Minibinder design against phage tail assembly chaperone protein E

The target is the phage tail assembly chaperone protein E (also called 41 or 14), or possibly one domain of it.

Target sequence: MSNQKANPNATAAPAADPNFVALDEPLRRGDQEITGVTLRKPRTGELRGVPLAQLLQLDVGALQTVLPRITTPTLTAHDVGNLDPADLLAVATVLSGFFMTKAERASLPA

Starting minibinder: METIKEVLELFASGEISPREFVRRAKRLVRERGLGELAENFIEFLAITYAKNPKMFSVEDAVRAFNKILNQ

Folding the sequences together gives this model.
Amino acid sequence: MSNQKANPNATAAPAADPNFVALDEPLRRGDQEITGVTLRKPRTGELRGVPLAQLLQLDVGALQTVLPRITTPTLTAHDVGNLDPADLLAVATVLSGFFMTKAERASLPA
Amino acid sequence: METIKEVLELFASGEISPREFVRRAKRLVRERGLGELAENFIEFLAITYAKNPKMFSVEDAVRAFNKILNQ
């Protein structure tokens, strides 16, 4: 009867959350201040209409389409357009990691 | 001691190619055990910075790298 699917035991000290990005320049959305965001892996349907090549090239329009779908707290397209450049790079790096397999990384030099 | 900033500066100045940047920067990351996200950042920057050098400074890229390491 007792079937436990989840393990609540956190005995291993987790590394910093690789999907969390602290913002150097907090964003304001209405009466909220956003000081950090967590990204999740997008589903294939959430990438529809957004060329992967544009995301990998830091196309702001592509980021403004995808990031609102996968960030917590939710970033608006306006918020994405107002990210500090270093914050944008960090967020985009986490996002790009969802698309690159270990095999694809191994094909790059060194 | 070689740093990621020094390698980035060579890349931004055009002294090394994107391929050479990736090679050197990944070596630094791997030697220091900085993790998969740091390697991903290097690959991403090689593609993005070469095409959009005016969008981000070397300082912005270093700040982003340090943020990734602290997470």
């Amino acid at each position: 009867m007792s079937n436990q699917k989840a393990n609540p035991n956190a005995t291993a000290a987790p590394a910093a959350d690789p999907n969390f990005v602290a913002l150097d320049e907090p964003l304001r959305r209405g009466d909220q201040e956003i000081t950090g965001v967590t990204l999740r892996k997008p589903r294939t349907g959430e990438l529809r209409g957004v060329p992967l090549a544009q995301l990998l090239q830091l196309d702001v329009g592509a980021l403004q389409t995808v990031l609102p779908r996968i960030t917590t707290p939710t970033l608006t397209a306006h918020d994405v357009g107002n990210l500090d450049p270093a914050d944008l790079l960090a967020v985009a790096t986490v996002l790009s990691g969802f698309f690159m397999t270990k095999a694809e990384r191994a094909s790059l030099p060194a | 001691m070689e740093t990621i900033k020094e390698v980035l500066e060579l890349f931004a100045s055009g002294e090394i190619s994107p391929r050479e940047f990736v090679r050197r920067a990944k070596r630094l990351v791997r030697e220091r055990g900085l993790g998969e996200l740091a390697e991903n950042f290097i690959e991403f920057l090689a593609i993005t910075y070469a095409k959009n050098p005016k969008m981000f400074s070397v300082e912005d890229a270093v700040r982003a790298f340090n943020k990734i390491l602290n997470q």

All structures and binding outcomes described here come from computation, and none has been measured.

1. The first variant applies N40F, F41Y, F56I and A61V to the starting design, the initial reference. Binder N40 hydrogen-bonds to target T93 and S96, F41 rests on T93, F56 covers target L58, P85 and L89, and A61 grazes L89. Computed binding goes down. The variant cannot be placed reliably on the target, so the cause is unclear.

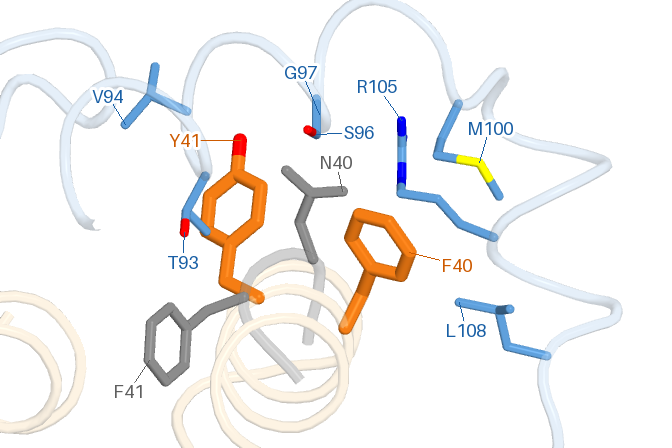
N40F and F41Y near target T93, S96 and R105, with old side chains gray, new ones orange and target residues blue. In every panel, a dashed line is a polar contact in that particular model; a bond that most other predictions lack is treated as absent in the text.

2. R19L, R23L, F44E and N52Q come next. The arginines lie by target P109 and A110, binder F44 contacts target L56, L58, A92 and S96, and N52 hydrogen-bonds to the target's Q57 backbone. The variant scores about level with the reference, which is retained. Binder E44 hydrogen-bonds to target S96, perhaps offsetting lost nonpolar contact, and neither new leucine engages the target.

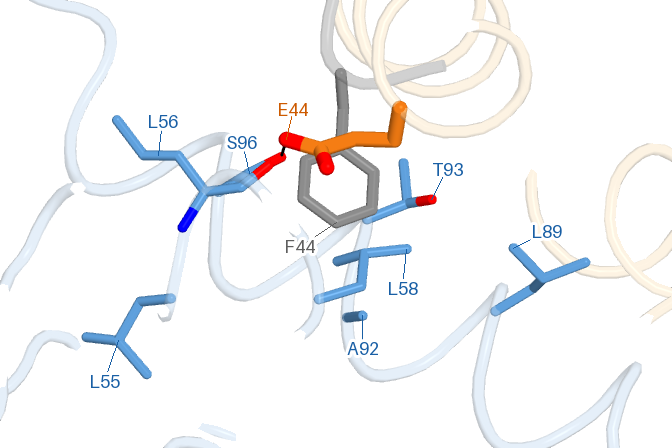
F44E beside target L56, L58, A92 and S96.

3. This variant combines T48W, D60Y, A61Y and Q71G. Binder T48 hydrogen-bonds to the target's L56 backbone and touches L58, D60 meets target P85, and A61 and Q71 make only glancing contact. The set is predicted to weaken binding. No dependable complex emerges, possibly because three new aromatic rings crowd the interface.

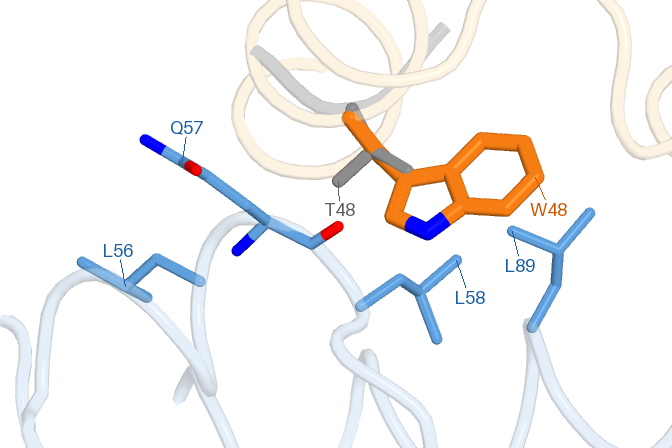
T48W laid onto the reference pose, near target L56, Q57 and L58.

4. Of L8I, A25G and F44L, only the last alters an interface residue, the ring against target L56, L58, A92 and S96. The variant is expected to be a stronger binder and becomes the reference. Binder L44 trades target S96 for T93, F41 reaches target L89, and Q71 hydrogen-bonds to the target's F20 backbone. Leucine may fit this nonpolar patch more closely, although the other mutations could contribute through the fold.

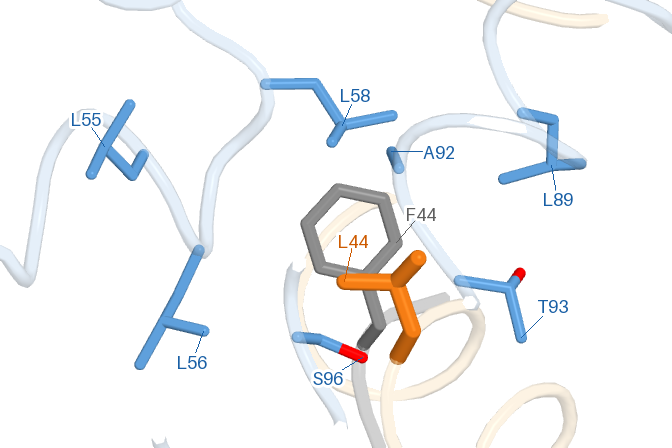
F44L among target L56, L58, A92 and T93.

5. E43Y, L44E, F56M and D60E replace residues touching, respectively, the target's M100 and R105, its L56 patch, its L58/P85/L89 cluster and its P85. Computed binding falls sharply, and the binding geometry is uncertain. Burying a charge at position 44 could be costly, but E44 was tolerated in variant 2, so it may not be the whole explanation.

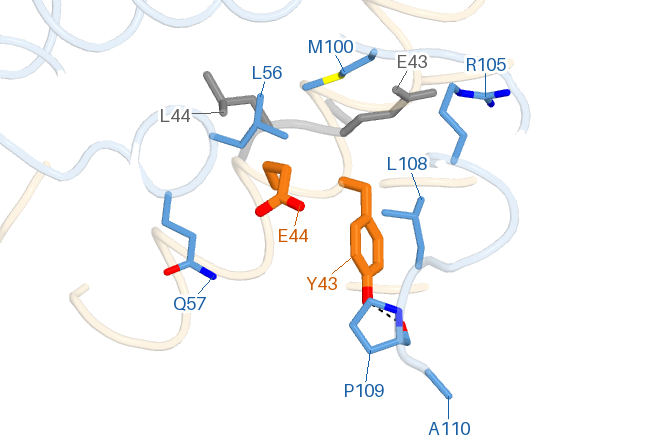
L44E and E43Y with target L56, M100 and R105.

6. F56G alone removes the binder loop's ring from target L58, P85 and L89. The variant scores below the reference. Glycine makes no lasting contact, and binder N52 loses its hydrogen bond to target Q57. The ring probably both covers nonpolar surface and steadies the loop.

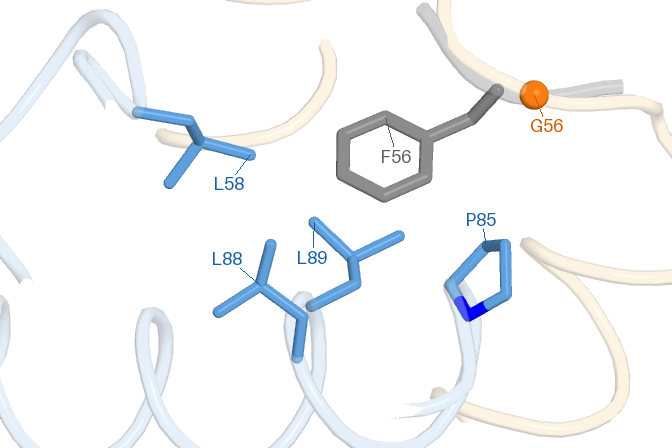
F56G opposite target L58, P85 and L89.

7. F41L, F56I, D60L and K67R are tried together. The first three sites contact the target around L89 and P85, while binder K67 forms salt bridges with target D24 and D87 and hydrogen-bonds to the A22 backbone. A much weaker binder is expected. Without a trustworthy model of the complex, no single mutation can be blamed.

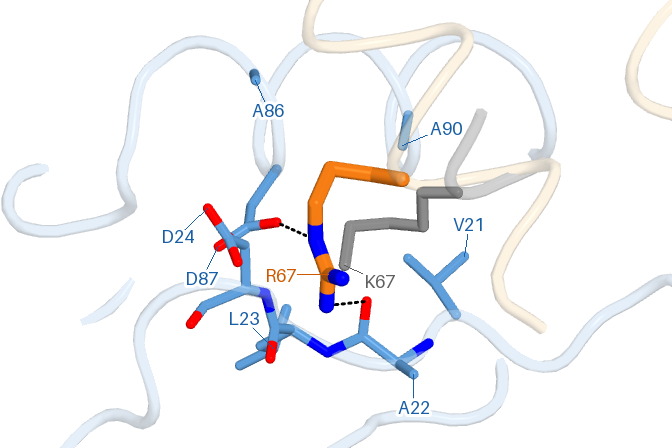
K67R near target A22, D24 and D87.

8. I8L and P18A, both away from the interface, accompany N40D and N52H. In the reference, the two asparagines hydrogen-bond to target R105 and Q57, respectively. The combination is predicted to diminish binding. Binder D40 gains a salt bridge to R105, but the backbone hydrogen bonds to target Q57 and F20 disappear, which may outweigh the new charge pair.

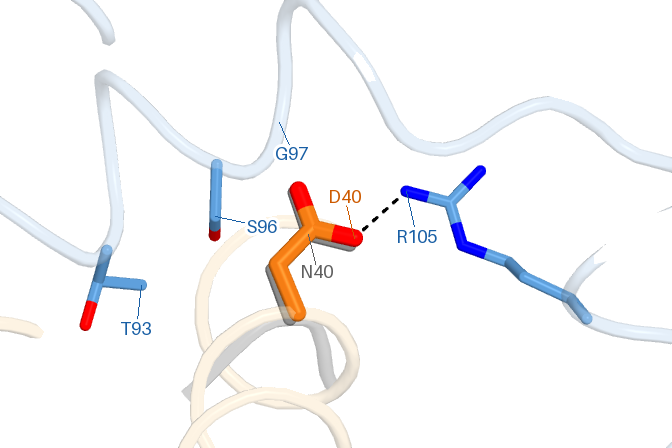
N40D beside target S96 and R105.

9. A64M lengthens a small binder side chain facing target A86 and L89. It scores far below the reference, with no well-defined complex. The binder's fourth helix likely lies too close to the target here to accommodate methionine.

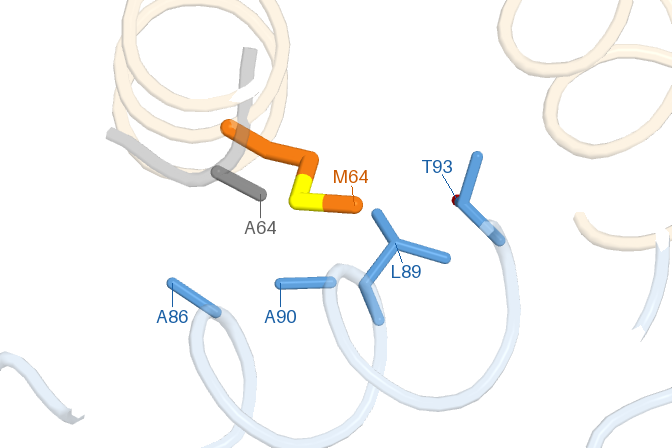
A64M facing target A86, L89 and A90.

10. The mutations are I47T, F56L, R63H and A64V. Binder I47 touches target L56, F56 and A64 share target L89, and R63 pairs with target D24 and D84. Computed binding drops. H63 hydrogen-bonds to D24 but forms neither salt bridge, the binder's new L56 misses target L58, and V64 adds contact with target A90. Lost charge pairing and altered packing are both plausible causes.

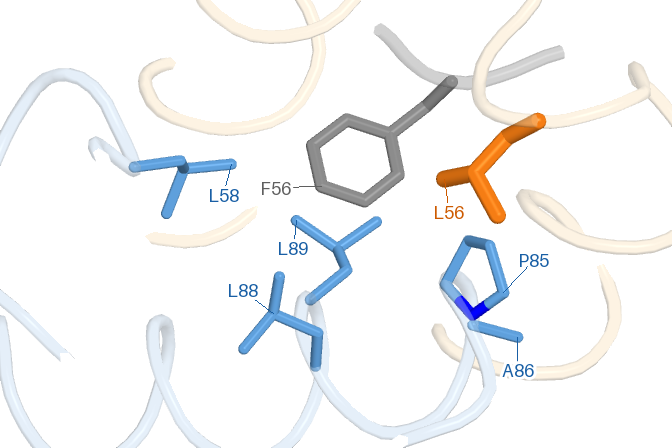
F56L near target L58, P85, A86 and L89.

11. F56M, A64L and Q71L change the ring over target L58, P85 and L89, the alanine by target A86, and the glutamine bonded to the target's F20 backbone. They are predicted to weaken binding greatly. The pose is unresolved, but crowding at binder position 64 would agree with variant 9.

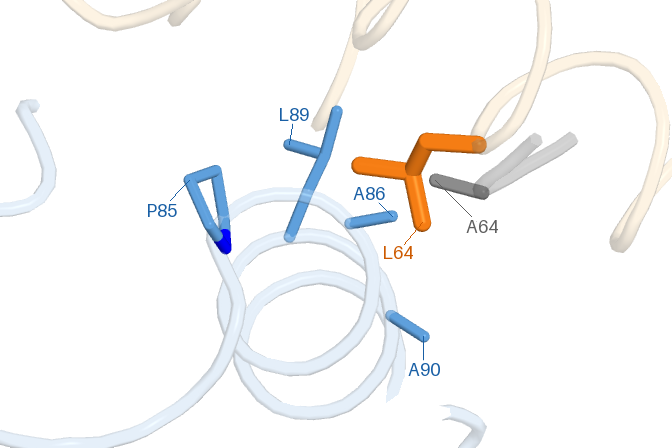
A64L laid onto the reference pose, by target A86, L89 and A90.

12. F56V, D60L and A61I alter binder residues that together lie over target L58, P85 and L89. The result scores below the reference. Binder L60 touches target P85 and A86, but V56 and I61 hold no stable contact, and the hydrogen bond to target Q57 is lost. The resemblance to F56G suggests that valine is too short to stand in for the ring.

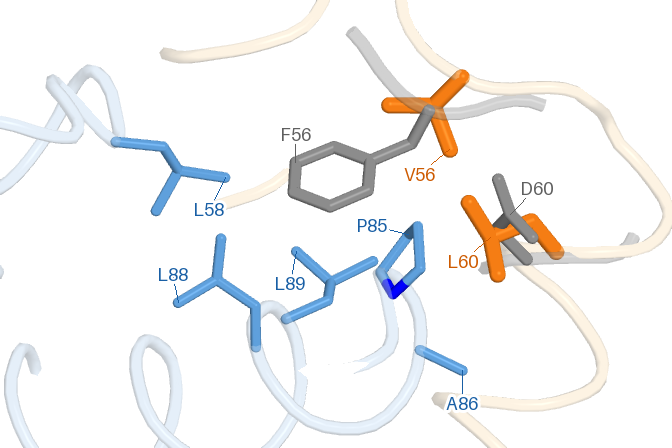
D60L and F56V with target L58, P85, A86 and L89.

13. This variant carries N40E, E43V, D60M and K67N. Binder N40 and E43 contact target R105, D60 meets target P85, and K67 bridges target D24 and D87. Computed binding goes down steeply. No credible pose is available to explain why.

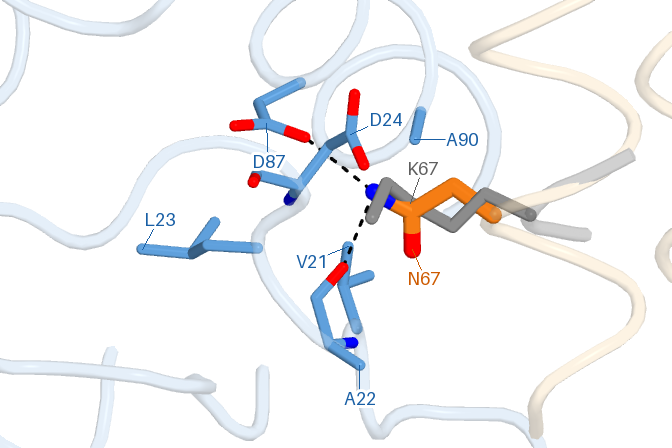
K67N near target A22, D24 and D87.

14. K67I by itself replaces the lysine that pairs with target D24 and D87 and bonds to the A22 backbone. It is predicted to boost binding greatly, and the variant becomes the reference. Binder I67 lies against target D24, A86, D87 and A90 with none of those polar bonds. Burying a nonpolar group beside the two alanines probably gains more than the salt bridges did, since charged groups must shed water to pair.

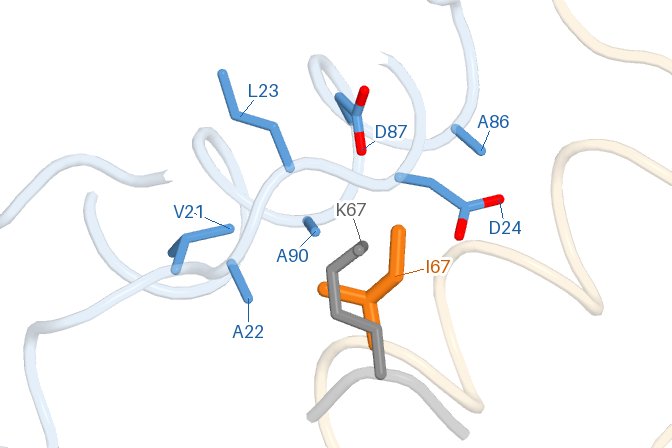
K67I among target D24, A86, D87 and A90.

15. F41V, L44P, F56E and I68V change binder residues covering target L56, L58, P85, L89, A90, A92 and T93. The variant is expected to be a far weaker binder, and its placement is unreliable. Proline may disrupt the binder's third helix, while glutamate at 56 would bring charge to a nonpolar patch.

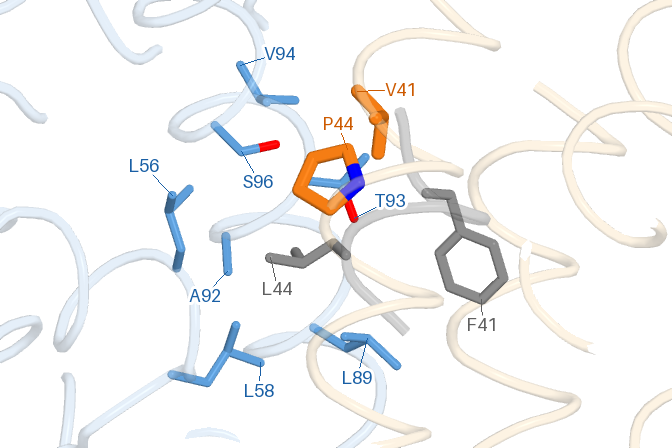
L44P and F41V laid onto the reference pose, near target L56, L58, L89 and T93.

16. K26L, L37R, A64G and I68V are combined. Binder K26 is off the interface, L37 touches target T93 and V94, A64 meets target A86 and L89, and I68 meets target A90 and T93. Computed binding goes up, and all four pass into the reference. Binder R37 hydrogen-bonds to the target backbone at P18 and F20, as Q71 gives up its bond to F20. G64 makes little contact, and V68 keeps its predecessor's partners. Arginine's hold on the target loop is a plausible reason, though no variant isolates it.

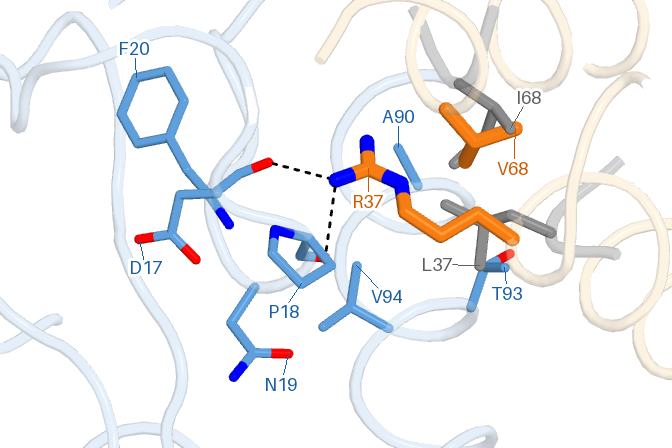
L37R and I68V with target P18, F20, A90 and T93.

17. R23V, N40L and F56M replace a noncontacting arginine, the asparagine bonded to target R105, and the ring on target L58, P85 and L89. They are predicted to diminish binding. Binder L40 touches target G97 and R105 without a hydrogen bond, and M56 keeps only target L89. Either loss could account for the decline.

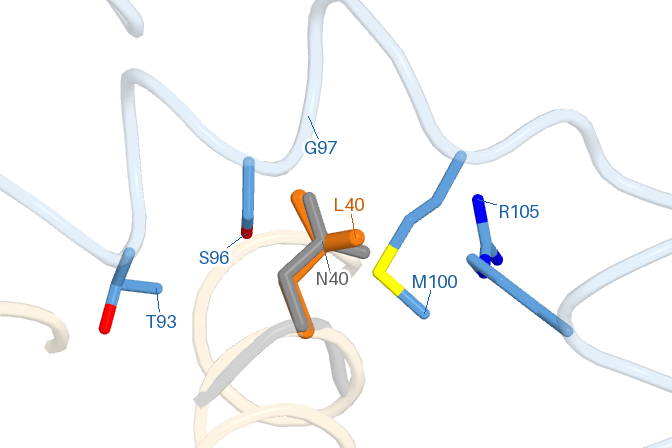
N40L beside target G97, M100 and R105.

18. I67K restores lysine where isoleucine contacts target D24, A86, D87 and A90. The variant scores far below the reference. Both salt bridges and the bond to target A22 return, while binder R37 loses its bond to target F20. This mirrors variant 14 and supports the inference that nonpolar packing suits this site better than charge pairing.

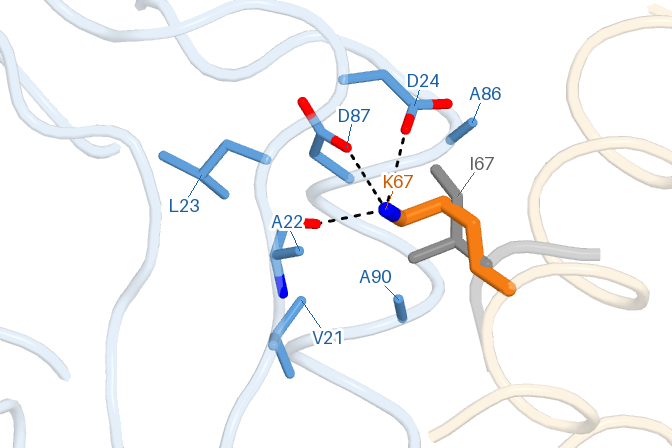
I67K among target A22, D24, D87 and A90.

The best design is variant 16, which carries L8I, A25G, K26L, L37R, F44L, A64G, K67I and I68V. Its interface is modelled with confidence, and it is predicted to bind far more strongly than the start.

Final sequence: METIKEVIELFASGEISPREFVRRGLRLVRERGLGERAENFIELLAITYAKNPKMFSVEDAVRGFNIVLNQ

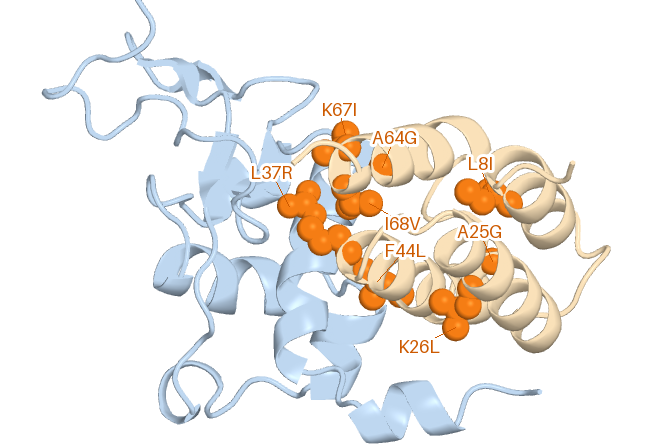
The final complex, with the target pale blue, the binder pale orange and side chains that differ from the start as orange spheres.

The predictions favor a binder that covers the target's L56, L58 and P85 to T93 surface with closely fitting nonpolar side chains. Single mutations give the firmest guidance: isoleucine over lysine at binder position 67, despite the nearby target aspartates, phenylalanine kept at 56, and a small residue at 64. Leucine at binder 44 and arginine at 37, reaching the target's P18 and F20 backbone, are favored only as parts of combinations.

Around this core, the best model keeps binder F41 on target L89, V68 on target A90 and T93, R63 paired with target D24 and D84, and E36, N40 and E43 around target R105, though none of these is tested alone. The predictions argue against bulk at binder position 64, loss of the ring at 56 and, less certainly, proline at 44 or replacement of N40. They also caution against choosing a side chain merely because it adds a salt bridge.